# Shaping a minibinder for 7-methyl-GTP pyrophosphatase

Our target is 7-methyl-GTP pyrophosphatase from Lysobacter, possibly a single domain of it. The site is a patch of surface formed by two helical stretches and neighboring loops.

Here is the target: MTLLLASTSRYRRELLSRLGLEFDCVAPGVDEAALADEAPSDLVVRLARAKAAAVGRMRPAACVLGSDQLAEFDGRVLGKPGTPELACAQLAAMSGREVTFLTAVSVMRGEREVGLHVDRTVVRFRELTSAEIARYVEAERPLDCAGSFKSEGLGIALFDAIETQDPTALVGLPLIGTARLLRVAGFALP

And here is our starting binder, 66 residues long: NEDEEFDRYMAEADEDFKEKAREMLAKLLSGEASPEDEEDFLIYVKDFLEDLEIYYERLRRRRAAQ

A model of the two together, with the target as the first chain:
Amino acid sequence: MTLLLASTSRYRRELLSRLGLEFDCVAPGVDEAALADEAPSDLVVRLARAKAAAVGRMRPAACVLGSDQLAEFDGRVLGKPGTPELACAQLAAMSGREVTFLTAVSVMRGEREVGLHVDRTVVRFRELTSAEIARYVEAERPLDCAGSFKSEGLGIALFDAIETQDPTALVGLPLIGTARLLRVAGFALP
Amino acid sequence: NEDEEFDRYMAEADEDFKEKAREMLAKLLSGEASPEDEEDFLIYVKDFLEDLEIYYERLRRRRAAQ
């Protein structure tokens, strides 16, 4: 049974490879824009499904894994800051507060969903000074990162805690849930 | 004294920056920020970061004088 990852993310590819299954990566090519008044939890699920379905239509005999991740703050989706000034502003806004990361995974055969998993990981920021924020942004340049940090890098120094049931989720793919869905699909894991 | 006044000023400015950042982020995320709002905020951020740099240079001189 052929396994496909509907993603071009290097992080998701590396994470999935830890399961020891052979797979190929295929670009899903889906529009990732939110719908009007779409809740973050609905958006992340819809995009995970859309990515898996797009690849499943092209490869109907394959088992396809689609995933999407977003950062939620005050009930809204955080975007990438794009500039050092907006990165500093995002971190300042989150100082002493929580950001929720939602990571959805859909497993499909063709366009039929075998299963869905959504991980919820909460990042708790410590109280940050503006000097710490400025130094961090200069050092790591997290301009293409939602929430203006990389937890697997220096960003770990900005937190009081990461509350999670699966530490791989924040990196890009919740492997505990992914492995469960792949067992449902018929893969032997381990 | 002057050092204590500057420390207090920068502590107030730091808290003000965080509050304004929260307000602006909320506007951006809700789609309520005008292009003028964003431009004004970026100017404010640049000015604040310049003040922060000045403050840290003064702290370095203060420590070196001990």

Every structure and binding effect you will meet is computed rather than measured.

The site's helical parts span target residues E85 to A93 and S130 to R135, with F73, R76, L78 and L128 in loops. The binder faces them with two helices. In each trial we change the best design so far, the parent, and compare the variant with it.

## 1. K18R and L42E

As long as K18R and L42E are both included, the binder is predicted to outbind the parent. On helix 1, K18 rests against the target's A92 and hydrogen-bonds to the backbone of L128. Arginine gives up the packing, keeps that bond and adds one to target S130, as its branched, donor-rich tip allows. On helix 2, position 42 shifts from the target's L86 to E85, bringing two negative charges together. Elsewhere, binder D14 and R22 lose their hydrogen bonds to the target's backbone.

The new arginine bond may outweigh these costs, but we cannot credit either change alone. We carry both forward.

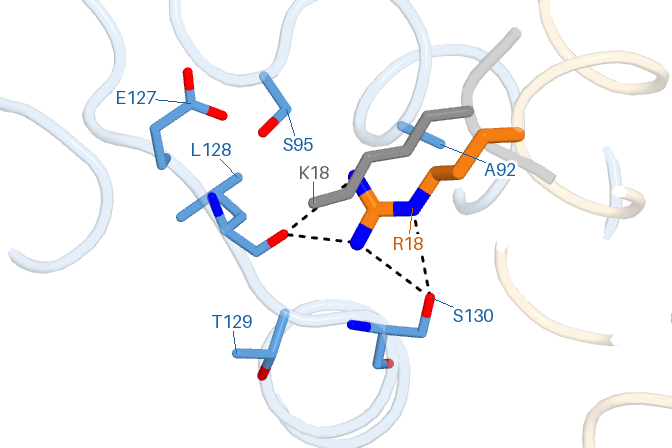
K18R near target A92, L128 and S130, with the old side chain in gray, the new one in orange and target residues in blue. Dashes in these pictures mark polar contacts in a single prediction; the text goes by what most predictions agree on, which may be fewer bonds.

## 2. S30A and L49V

Introducing S30A and L49V sharply lowers the binder's predicted affinity. Position 30, on helix 1, only grazes the target's R76, whether it is serine or alanine. On helix 2, L49 lightly touches target C88 and A134, while the shorter valine makes no lasting contact. Binder Y56 gains packing against target A131, but that does not compensate. Valine's shorter reach and poorer fit to a helix may matter, though S30A could contribute too. We keep the parent.

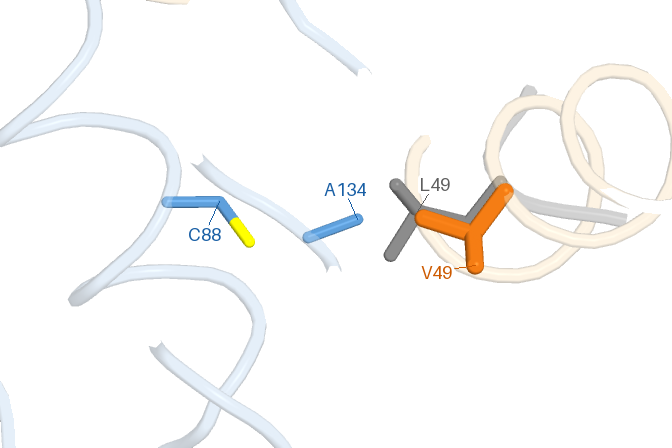
L49V beside target C88 and A134.

## 3. R18E and L49I

Taken as a pair, R18E and L49I appear to strongly disfavor binding in the prediction. The variant has no reliable placement on the target, so we reason from the parent. There, R18 hydrogen-bonds to target L128 and S130, and L49 brushes C88 and A134. Glutamate cannot donate hydrogen bonds as arginine does, which is a plausible cause, although we cannot separate it from the effect of isoleucine.

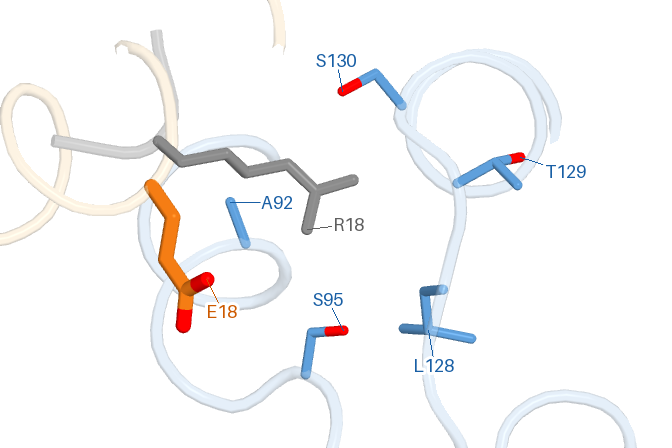
R18E laid onto the parent's pose, near target L128, T129 and S130.

## 4. R18L and E42Y

The modelled outcome of R18L with E42Y is a greatly destabilized complex. Again, the new contacts are uncertain. Leucine has no polar tip to reproduce the bonds from R18 to the target's L128 and S130. Tyrosine removes the like charge next to target E85, but puts a bulky ring there. Either change could be responsible.

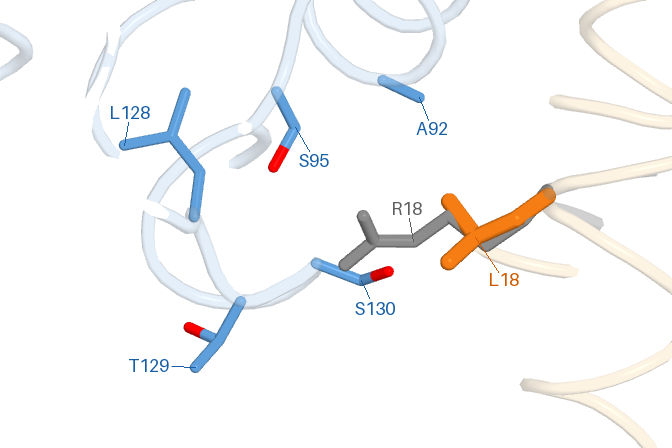
R18L overlaid on the parent's pose, with target A92, L128 and S130.

## 5. D14E

Computed scoring of D14E places it far below the parent. On helix 1, D14 hydrogen-bonds to the target's S130; with glutamate, no dependable binding arrangement emerges. Notice that the charge is the same and the side chain is just one carbon longer. We can infer that reach and geometry matter here, and that a negative charge alone is insufficient.

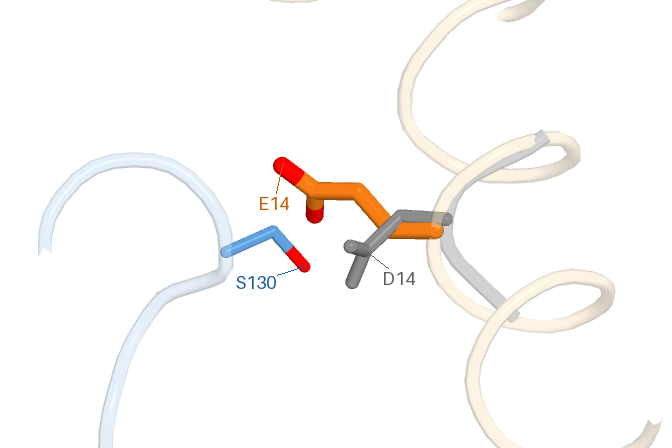
D14E on the parent's pose, next to target S130.

## 6. R22D and Y56R

With R22D and Y56R included, the binder is expected to underperform the parent by a wide margin. In the parent, R22 on helix 1 lies against target A93, and Y56 on helix 2 hydrogen-bonds to target R135. We cannot place the variant with confidence. Aspartate probably lacks the length to cover A93, and an arginine at 56 would bring positive charge toward R135, so both changes are suspects.

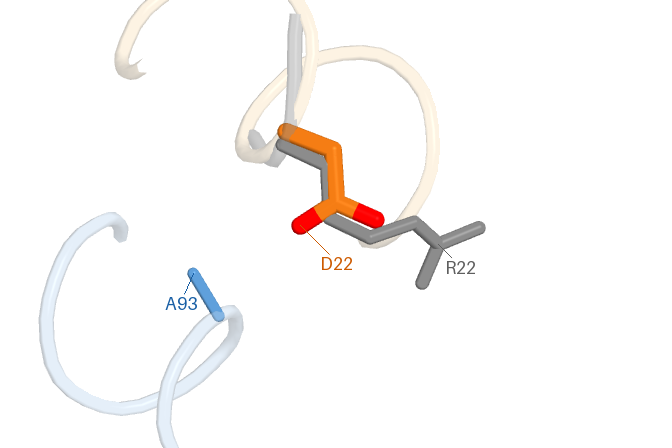
R22D superimposed on the parent's pose, beside target A93.

## 7. E38N and E42L

Introducing E38N and E42L into helix 2 greatly lowers the computed affinity. In the parent, E38 skims the target's L86 and E42 sits against E85; the variant's contacts are unresolved. You might expect that restoring leucine at 42 would help by relieving charge repulsion, yet any such benefit is invisible in this pair. The contacts do not explain the drop.

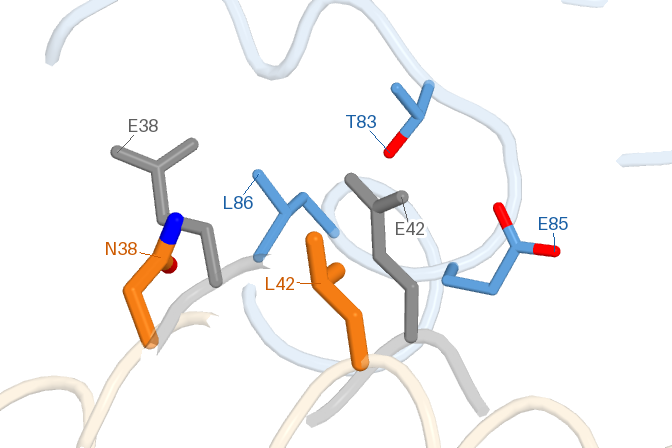
E42L and E38N near target T83, E85 and L86.

## 8. E38I

Taken on its own, E38I is predicted to weigh heavily against binding. E38 makes only glancing contact with target L86, and the isoleucine variant has no trustworthy pose. So position 38 is sensitive by itself, which cautions us against blaming the previous trial on E42L. Glutamate may support the helix or the local charge balance, but the contacts give us no clear answer.

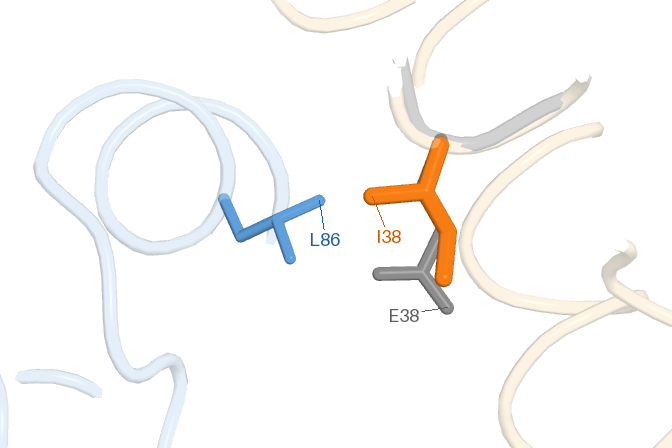
E38I laid onto the parent's pose, close to target L86.

## 9. L29K and F41H

For L29K with F41H, the predicted outcome is a much less stable complex. L29, on helix 1, nestles against the target's R76 and L78, and its backbone hydrogen-bonds to R76. F41, on helix 2, covers target L86 and A89. Where the new side chains would sit is unclear, but both are more polar, so lost hydrophobic packing is a reasonable inference.

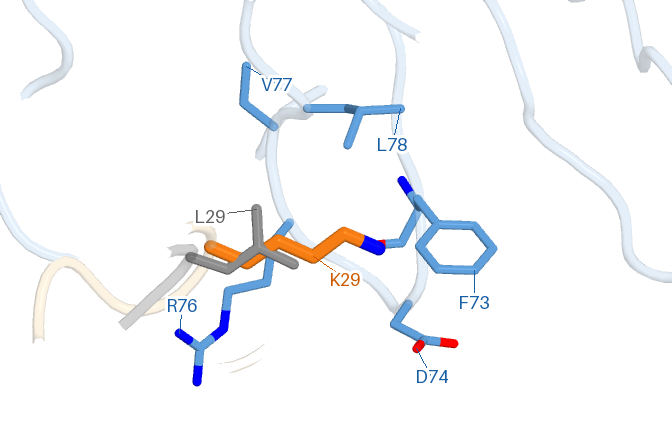
L29K on the parent's pose, among target F73, R76 and L78.

## 10. E15A

Scoring of E15A puts its predicted binding far below the parent's. E15, on helix 1, has no persistent contact with the target, yet the alanine variant cannot be reliably positioned. Alanine generally suits a helix, too. Nothing in the contacts accounts for this result.

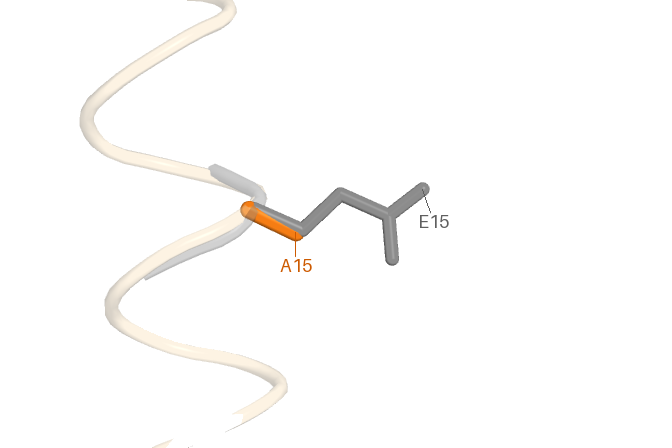
E15A overlaid on the parent's pose, with no target residue near enough to draw.

## 11. Y56E

As long as Y56E is included, the binder is expected to outbind the parent. The tyrosine on helix 2 hydrogen-bonds to the target's R135, whereas glutamate rests against A131. A negative side chain may suit the neighborhood of R135, which would also fit the poor showing of the pair containing Y56R. That remains an inference, since the model shows no salt bridge. Y56E joins K18R and L42E in the parent.

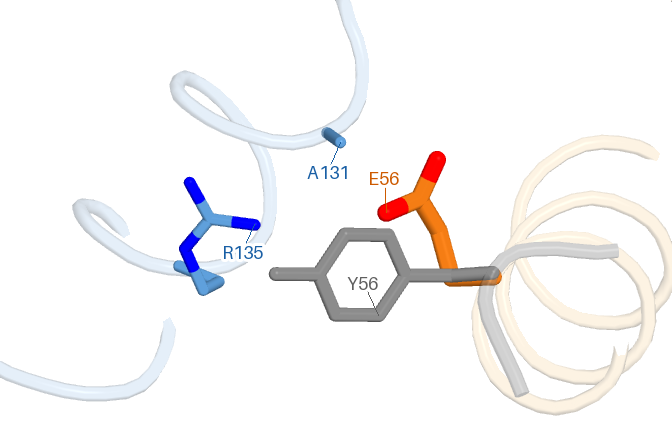
Y56E alongside target A131 and R135.

## 12. R18K and D47W

Introducing R18K and D47W cuts the predicted affinity steeply. Lysine keeps the hydrogen bond to the backbone of target L128 but loses the one to S130. Position 47, on helix 2, has no regular target contact as either aspartate or tryptophan. The lost bond fits what we have seen at position 18, although swapping a charge for a large aromatic ring at 47 may carry its own cost. We keep neither change.

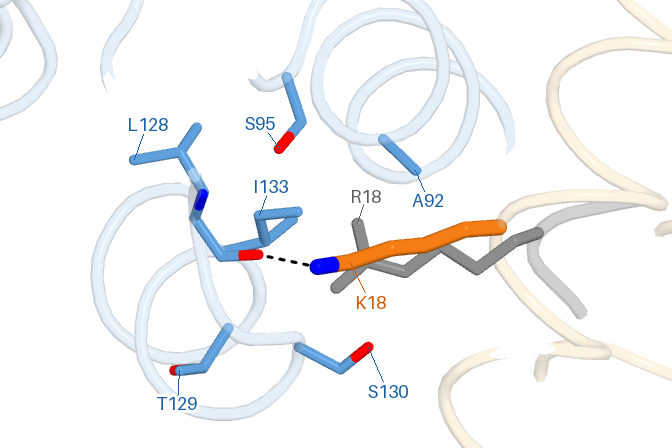
R18K near target A92, L128, S130 and I133.

## 13. D14Q and E38M

Taken together, D14Q and E38M appear strongly unfavorable for modelled binding. They replace the aspartate that bonds to target S130 and the glutamate at the edge of target L86, leaving the binder's placement in doubt. Glutamine, like glutamate, may be too long for position 14. But both positions have already proved sensitive alone, so we cannot divide the blame.

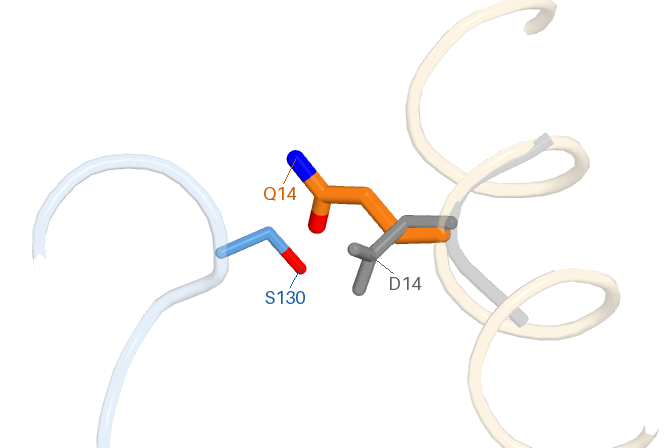
D14Q superimposed on the parent's pose, by target S130.

## 14. A21V and I43R

The computed outcome of A21V and I43R is a severe destabilization of the complex. On helix 1, A21 meets the target's A89, one small side chain against another, while I43 on helix 2 has no consistent target partner. Valine may crowd that close fit. Without a credible pose or a separate test of I43R, this is only a possibility.

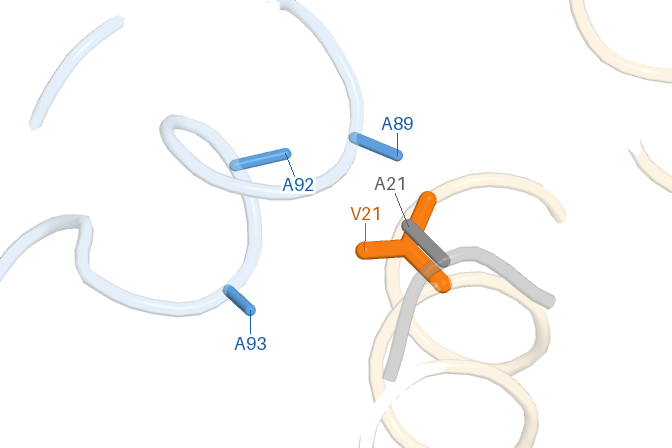
A21V facing target A89, A92 and A93.

## 15. L29Q and V45K

Scored against the target, L29Q with V45K lands far below the parent in predicted binding. L29 leans on target R76 and L78, and V45, on helix 2, on target E85. The variant's contacts remain uncertain. Glutamine, like the earlier lysine, may be too polar for position 29. And although lysine near E85 sounds attractive, any charge pairing fails to rescue this combination. The parent stays.

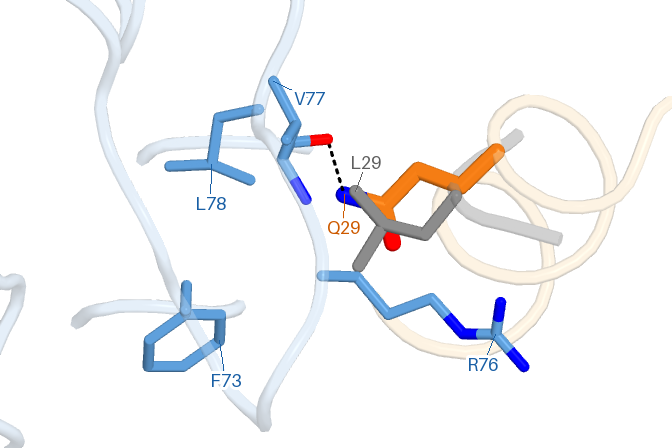
L29Q beside target F73, R76, V77 and L78.

## What this target wants

Our best design carries K18R, L42E and Y56E. Its predicted binding is far better than the starting binder's, and its interface is modelled with confidence.

Here is its sequence: NEDEEFDRYMAEADEDFREKAREMLAKLLSGEASPEDEEDFEIYVKDFLEDLEIYEERLRRRRAAQ

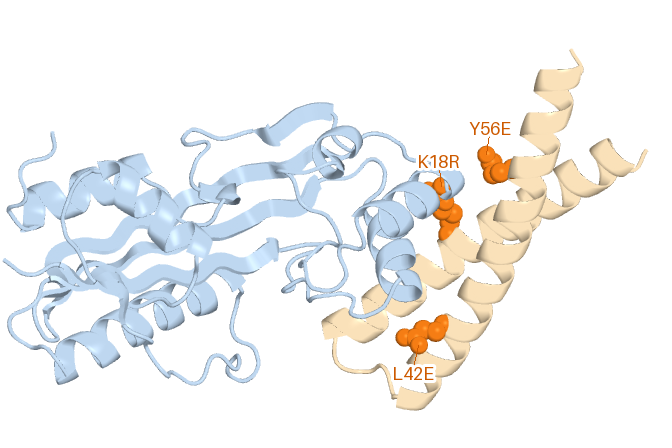
The whole final complex, with the target in pale blue, the binder in pale orange and the side chains changed by K18R, L42E and Y56E as orange spheres.

The predictions favor precise hydrogen bonding around the target's L128 and S130, from a short aspartate at binder position 14 and an arginine at 18, though that arginine is only tested in paired changes.

They also favor keeping the binder's hydrophobic face: a small A21 against target A89, L29 against the loop at R76 and L78, and F41 over L86 and A89. Binder F17, R22, L25, V45, K46, F48, L49 and L52 complete the modelled packing, several of them untested.

On helix 2, the favored design has glutamate at 38, 42 and 56. Single changes support 38 and 56. The case for E42 is less direct, although in the final model it hydrogen-bonds to target T83 despite lying near E85.

What should we avoid? The predictions argue against lengthening position 14, replacing R18, adding bulk at 21, putting polar groups on the hydrophobic face or using valine or isoleucine at 49, with much of that evidence coming from pairs. They also warn against assuming that residues with little target contact, such as binder E15 and E38, are free to change.